The target was a DUF6455 domain-containing protein from Rhodobacterales, and the sequence used may represent one domain of it.

Target sequence: MGFLSYFQRLDRAGRLFNGMADRMGVDVRADNGSEAGVAAYRGALMRCANCARPETCAGWQVEHHTAAAPPDYCRNRDVLEAMMRS

Starting minibinder sequence: HVKKMVKKIINYFKKKFGKKFAEKLRDFMDEIVEEHKKGKLSEKEFEKYRKDFSKLARKLAKKVANYEYSENFITMQAEDALDFVIAELKKQ

Predicted structure:
Amino acid sequence: MGFLSYFQRLDRAGRLFNGMADRMGVDVRADNGSEAGVAAYRGALMRCANCARPETCAGWQVEHHTAAAPPDYCRNRDVLEAMMRS
Amino acid sequence: HVKKMVKKIINYFKKKFGKKFAEKLRDFMDEIVEEHKKGKLSEKEFEKYRKDFSKLARKLAKKVANYEYSENFITMQAEDALDFVIAELKKQ
């Protein structure tokens, strides 16, 4: 049963997504719980969980305290930029 | 061995989000397991439980969310955990 390794992978993805959002000034601690918002967050998390460059992302975040945009390879660019405008 | 799976899930949640969070989710998961034993739950009944569980999980997640673990993240992990439990129940 591999569900614990699945949870651990999601935990890393969550830390990377949240870390990127923090650098952009985006608050991903949503509290409304709307179905659309939850679905969007789930999609973003799955994109991070399947990211080809998780260690590159982690290293980039160490070197950048703030950022106007995520790195070019980030598959969550559109969702993060949309959250900045909201 | 769904009971063993629930125990492992709850121990994981207890370590990450605390005893109160874990025990409330355990109570809900135990109810689903027991009702399935009494008579196989239909897909419609599983979906009703999923919706009710998601509402409970989000309410509990609001209490334990912090800078590291957002409400949405915690709710998602709880929902995925129930999906594993339901998948195991469907094997029976």

All structures and binding effects described here were predicted by computation, and none was measured.

Lys62→Gln, in helix 3 of the binder, was predicted to be neutral. Neither side chain made a persistent contact with the target, which probably explains why removing the charge mattered so little. The starting design remained the parent.

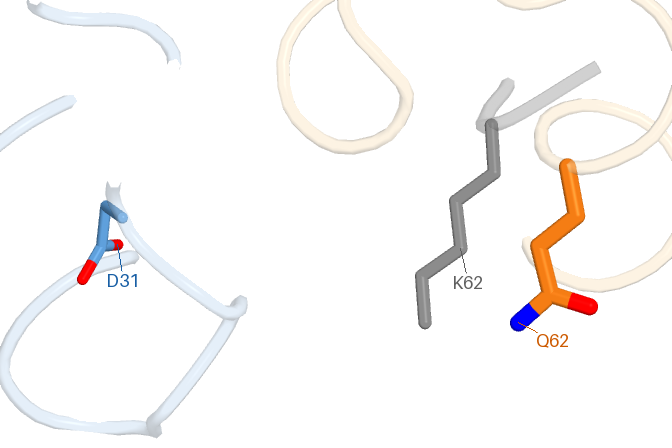
Lys62→Gln near target Asp31, with the old side chain in gray, the new one in orange and target residues in blue. Here and below, any dashes link polar atoms that lie close in one sampled model; only those that persist from model to model count as bonds in the text.

The modelled interface improved with Ser70→Pro, in the loop preceding binder helix 4, and this mutant became the parent. Serine had lain against target Arg29 and hydrogen-bonded to target Tyr41, whereas proline simply packed against Tyr41. Binder Glu71 and Asn72 gained hydrogen bonds to the backbone of target Gly33, and binder Tyr12 replaced Tyr69 as a hydrogen-bond partner of target Asp11. Proline restricts the backbone and may have held the start of the helix in a favorable position.

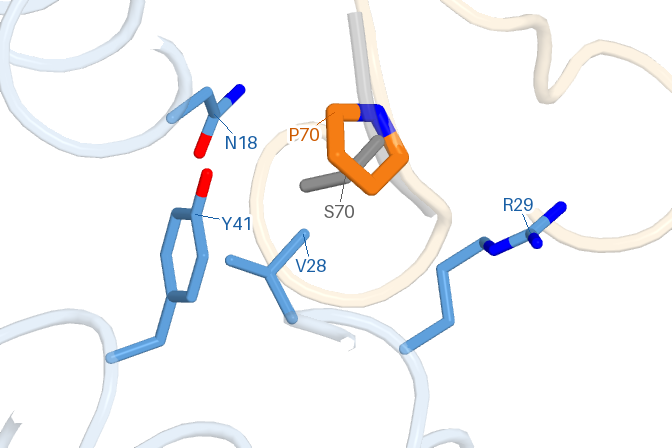
Ser70→Pro with target Asn18, Val28, Arg29 and Tyr41.

Tyr12→Val/Met76→Glu/Phe84→Val was predicted to be severely damaging, and no reliable complex was obtained. In the parent, Tyr12 in helix 1 had contacted target Leu4, Phe7 and Asp11. In helix 4, Met76 had rested on target Arg42 and Leu45, and Phe84 on target Phe3, Tyr6 and Phe7. Shrinking two aromatic residues while placing a charge beside leucine probably disrupted hydrophobic packing, although the individual effects could not be separated.

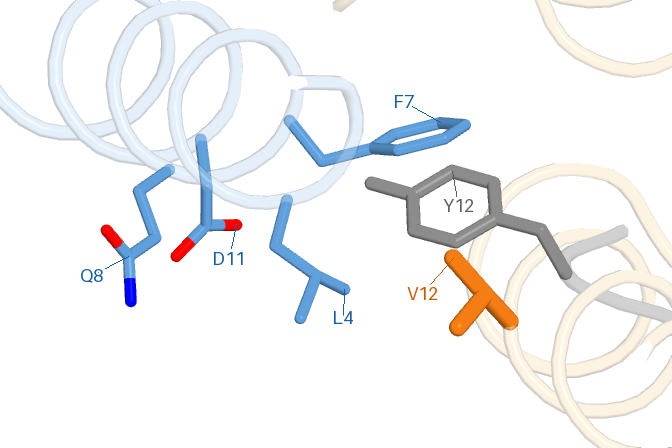
Tyr12→Val with target Leu4, Phe7, Gln8 and Asp11.

Lys8→Gln/Tyr12→Val, both in helix 1, was predicted to be tolerated, and the parent was kept. Gln8 preserved the lysine's contact with target Phe3 and also reached target Leu4. Val12 only grazed target Leu4 and Phe7 and could not hydrogen-bond to target Asp11, while binder Gln77 lost its bond to the Phe7 backbone. Tyr12 thus appeared dispensable here, suggesting that the preceding failure owed more to position 76 or 84.

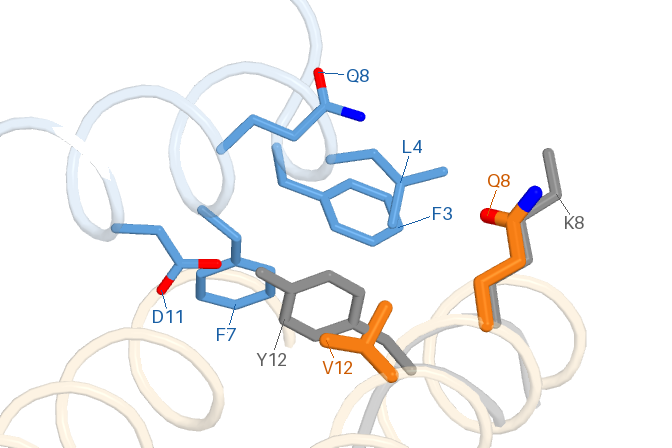
Lys8→Gln/Tyr12→Val with target Phe3, Leu4, Phe7, Gln8 and Asp11.

For Gln77→Tyr, in helix 4, the predicted effect was neutral and the parent was unchanged. Tyrosine retained the glutamine's hydrogen bonds to target Asp11 and the target Phe7 backbone, and added packing against target Phe7 and Leu10. However, binder Phe73 lost contact with target Leu10 and Asp11, and binder Phe84 with target Phe7. The new ring may have largely taken over surface that its neighbors already covered.

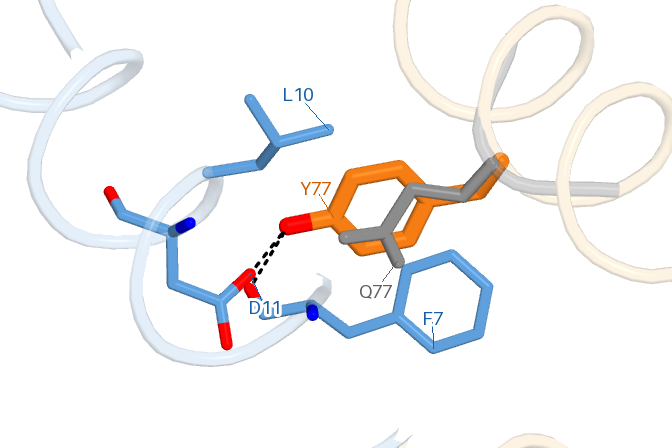
Gln77→Tyr with target Phe7, Leu10 and Asp11.

Phe73→Thr/Phe84→Arg was predicted to destabilize the complex greatly, leaving no dependable binding mode. These helix 4 rings had covered separate patches, Phe73 on target Leu10, Asp11, Tyr41 and Leu45, and Phe84 on target Phe3, Tyr6 and Phe7. A small polar residue and a charged one were probably poor substitutes on such largely nonpolar surfaces.

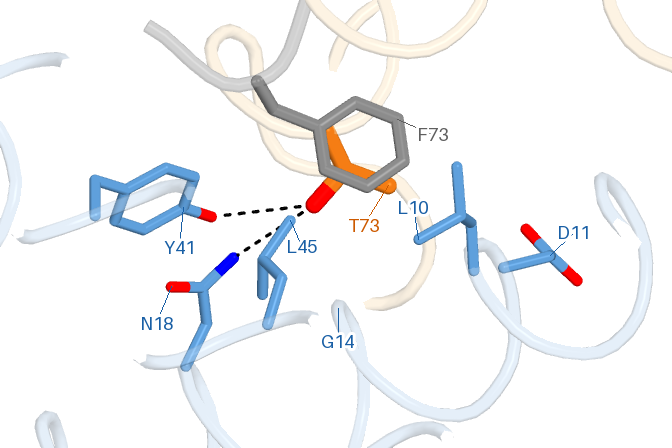
Phe73→Thr with target Leu10, Asp11, Gly14, Asn18, Tyr41 and Leu45.

The Lys8→Ala/Gln77→Arg mutant was expected to be a weaker binder than the parent. Ala8 still touched target Phe3. Arg77 kept the hydrogen bond to the target Phe7 backbone, packed against that residue and formed a salt bridge with target Asp11 in place of a hydrogen bond. These seemingly favorable contacts did not explain the decline.

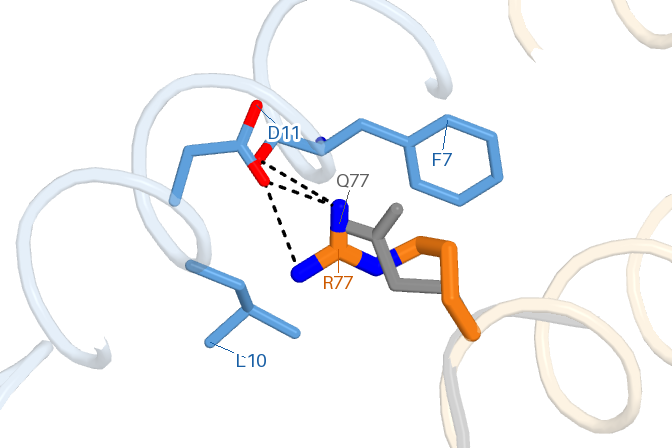
Gln77→Arg with target Phe7, Leu10 and Asp11.

Pro70→Ala/Phe73→Trp was predicted to be highly deleterious, and the mutant could not be placed on the target with confidence. Alanine removed the loop proline that had rested on target Tyr41. Tryptophan may have been too bulky for the space that Phe73 occupied among target Leu10, Tyr41 and Leu45. Either replacement could have been responsible.

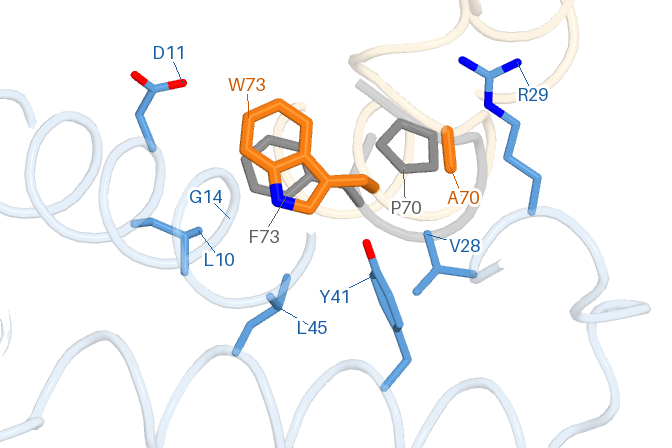
Pro70→Ala/Phe73→Trp with target Leu10, Asp11, Gly14, Val28, Arg29, Tyr41 and Leu45.

With Glu71→Asp/Ala81→Arg, both in helix 4, the modelled interface deteriorated sharply and no well-defined complex remained. Glu71 had contacted target Asn32 and hydrogen-bonded to the target Gly33 backbone, which the shorter aspartate might not reach. Ala81 had sat against target Phe7, where there was probably little room for a long, charged side chain.

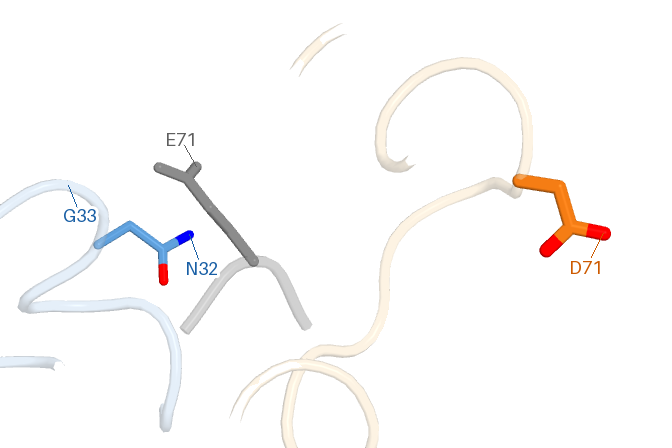
Glu71→Asp near target Asn32 and Gly33, with the mutant superimposed on the parent's pose.

Glu79→Phe/Phe84→Tyr, also in helix 4, was predicted to be deleterious. Phe79 packed against target Val38, which the glutamate had only brushed. Tyr84 kept contact with target Phe3 but not with target Tyr6 or Phe7, and binder Glu71 lost its bond to target Gly33. The added hydroxyl may have displaced the ring from the aromatic patch, outweighing any gain at Val38.

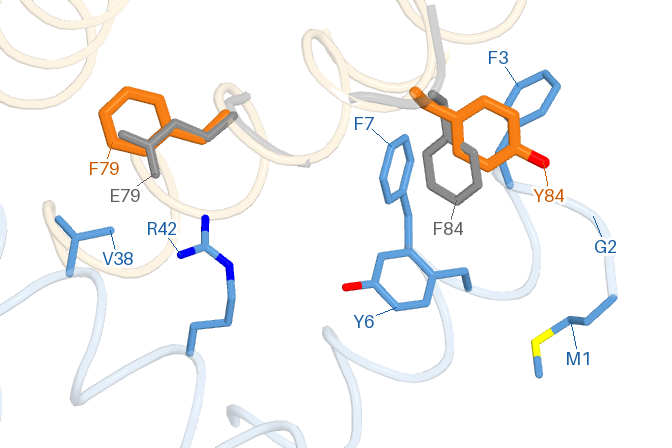
Glu79→Phe/Phe84→Tyr with target Met1, Gly2, Phe3, Tyr6, Phe7, Val38 and Arg42.

Glu71→Val/Met76→Leu was predicted to stabilize the complex, and both replacements were carried forward. Val71 gave up the glutamate's hydrogen bond and made only marginal contact with target Asn32 and Gly33. Leu76 kept the methionine's contacts with target Arg42 and Leu45, added target Leu10 and Tyr41, and hydrogen-bonded to Arg42 through its backbone. In the binder loop, Tyr67 gained hydrogen bonds to target Asp22 and Arg29. Branched leucine plausibly filled the site better, though neither replacement was tested alone.

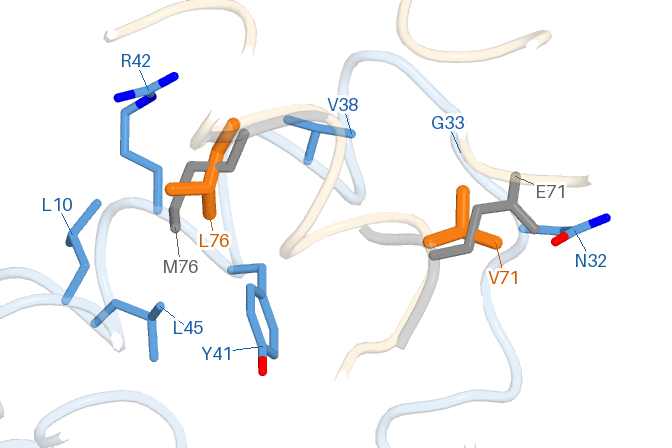
Glu71→Val/Met76→Leu with target Leu10, Asn32, Gly33, Val38, Tyr41, Arg42 and Leu45.

Lys8→Ser/Gln77→Tyr/Ala81→Gly was predicted to be advantageous and became the new parent. Ser8 maintained contact with target Phe3. In the previous parent Gln77 had only packed against target Phe7, whereas Tyr77 spanned target Phe7, Leu10 and Asp11 and hydrogen-bonded to the last. Gly81 drew back from target Phe7, which binder Phe13 now reached, and binder Glu68 and Tyr69 gained hydrogen bonds to target Asn18 and Asp11, respectively. Because Gln77→Tyr alone had been neutral, the gain probably depended on the accompanying or earlier replacements, perhaps through space freed by glycine.

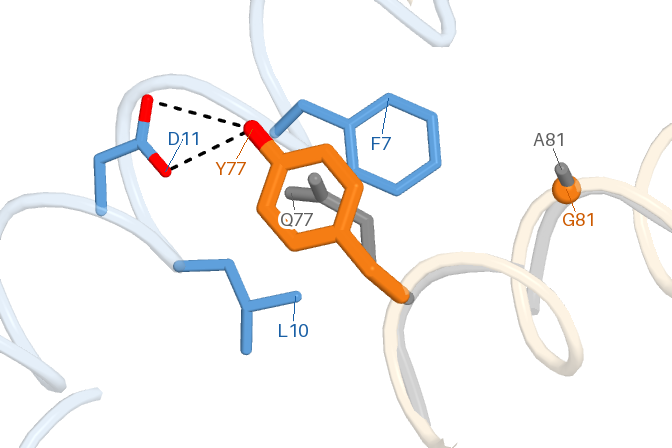
Gln77→Tyr/Ala81→Gly with target Phe7, Leu10 and Asp11.

The modelled interface deteriorated with Tyr67→Phe/Thr75→Ile. In the loop, Phe67 still lay against target Arg29 but lost the tyrosine's hydrogen bonds to that residue and to target Asp22. In helix 4, Ile75 kept the threonine's contact with target Val38 and added target Gly33. The result suggested that the hydroxyl at position 67 was worth more than the extra nonpolar contact.

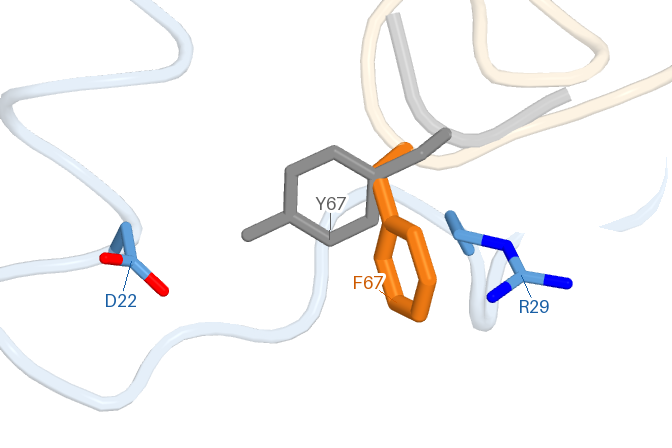
Tyr67→Phe with target Asp22 and Arg29.

Asn72→Ser/Tyr77→Trp was expected to yield a much weaker binder. At the start of helix 4, Asn72 had hydrogen-bonded to target Asp31 and to the backbone of target Gly33 and Gly37. The shorter serine kept the link to Asp31 and the packing against target Val38 and Tyr41, but bonded to neither glycine. Trp77 remained on target Leu10 and Asp11, yet lost the hydrogen bond to Asp11 and the contact with target Phe7. Both losses may have contributed.

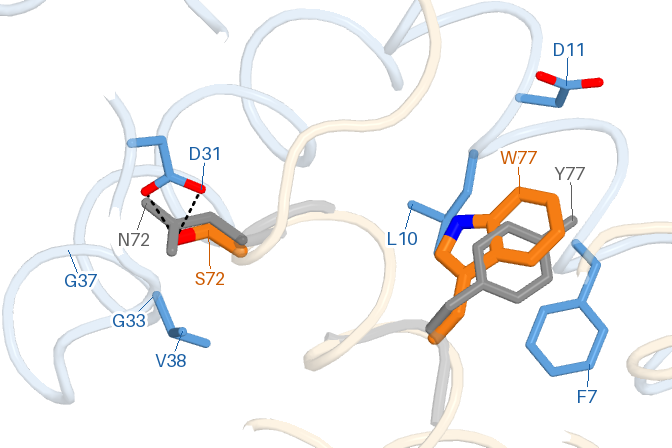
Asn72→Ser/Tyr77→Trp with target Phe7, Leu10, Asp11, Asp31, Gly33, Gly37 and Val38.

Pro70→Met/Leu76→Ala was predicted to be strongly damaging. Met70 retained the proline's contact with target Arg29 and added target Val28, but the neighboring binder residues Tyr67 and Glu68 lost their backbone hydrogen bonds to the target. Ala76 no longer packed against target Leu10, Tyr41 or Arg42, making only a backbone hydrogen bond to Arg42. A looser loop and an underfilled hydrophobic site were both plausible causes.

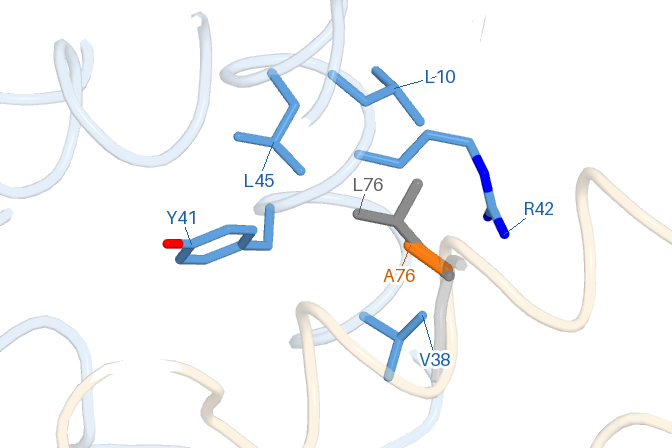
Leu76→Ala with target Leu10, Val38, Tyr41, Arg42 and Leu45.

For Val71→Phe/Glu79→Leu, marked destabilization of the complex was predicted. Phe71 lay more fully against target Asn32 and Gly33 than valine had, but binder Lys62 lost contact with Asn32 and binder Tyr67 lost its backbone bond to target Arg29. Glu79 had formed a salt bridge with target Arg42 in this parent, whereas Leu79 had no lasting partner. Loss of that charge pair, crowding of the target loop, or both could account for the result.

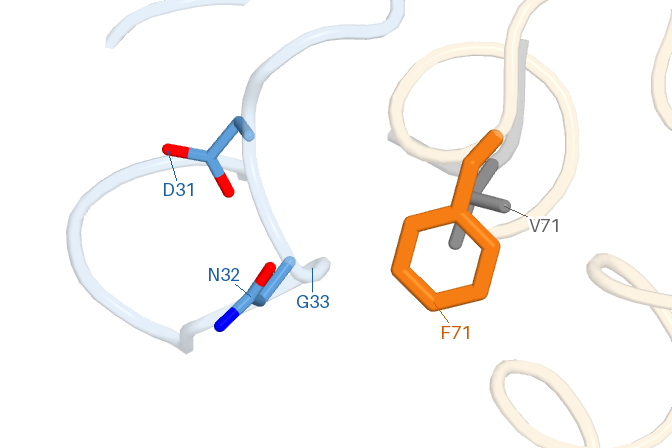
Val71→Phe with target Asp31, Asn32 and Gly33.

Asn72→Tyr/Phe84→Leu was predicted to be severely deleterious. Tyr72 hydrogen-bonded to target Asn18 and packed against target Val28, Tyr41 and Leu45, but gave up the asparagine's bonds to target Asp31, Gly33 and Gly37. Binder Glu68 lost its own bond to Asn18, and binder Phe73 its contact with Tyr41, suggesting that the ring displaced its neighbors. Leu84 touched only target Phe7, whereas phenylalanine had covered target Gly2, Phe3 and Tyr6.

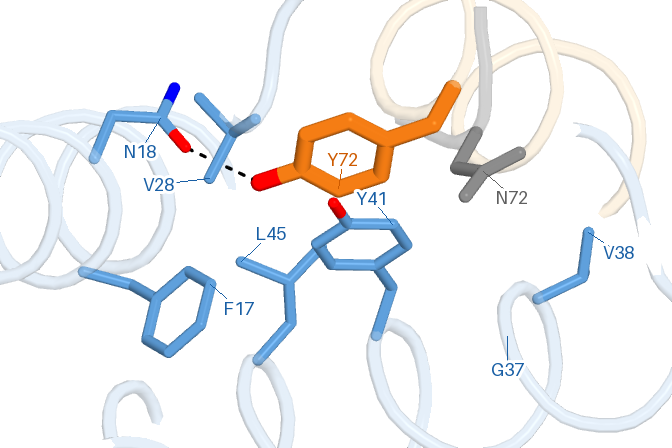
Asn72→Tyr with target Phe17, Asn18, Val28, Gly37, Val38, Tyr41 and Leu45.

The best design overall carried Lys8→Ser/Ser70→Pro/Glu71→Val/Met76→Leu/Gln77→Tyr/Ala81→Gly. Its interface was modelled with confidence, and it was expected to be a much stronger binder than the starting design.

Final sequence: HVKKMVKSIINYFKKKFGKKFAEKLRDFMDEIVEEHKKGKLSEKEFEKYRKDFSKLARKLAKKVANYEYPVNFITLYAEDGLDFVIAELKKQ

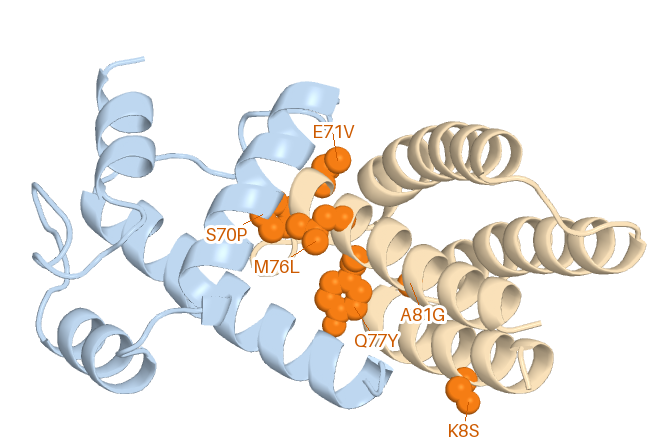
The final complex, with the target in pale blue, the binder in pale orange and side chains that differ from the starting design as orange spheres.

The predictions favored an interface carried by binder helix 4 and the preceding loop, with helix 1 helping to cover target Phe3 and Phe7. On the binder, they favored phenylalanine at 73 and leucine at 76 against target Leu10 and Tyr41, and phenylalanine at 84 against target Phe3 and Tyr6. Proline was preferred at 70, and tyrosine at 77 was favored in a design that also had glycine at 81. Around this core, the preferred polar contacts joined binder Tyr67 to target Asp22, binder Asn72 to target Asp31, Gly33 and Gly37, and binder Glu79 to target Arg42. Binder Asp80, which also paired with Arg42, was never varied, while position 8 accepted several side chains and position 12 tolerated valine.

The predictions argued against charged or undersized residues in the hydrophobic core, bulky residues at binder positions 71, 72 and 81, tryptophan at 73 or 77, and trading hydrogen bonds or salt bridges for extra nonpolar contact. Most of these preferences were inferred from combined replacements, and only the predicted benefit of Pro70 was shown in isolation.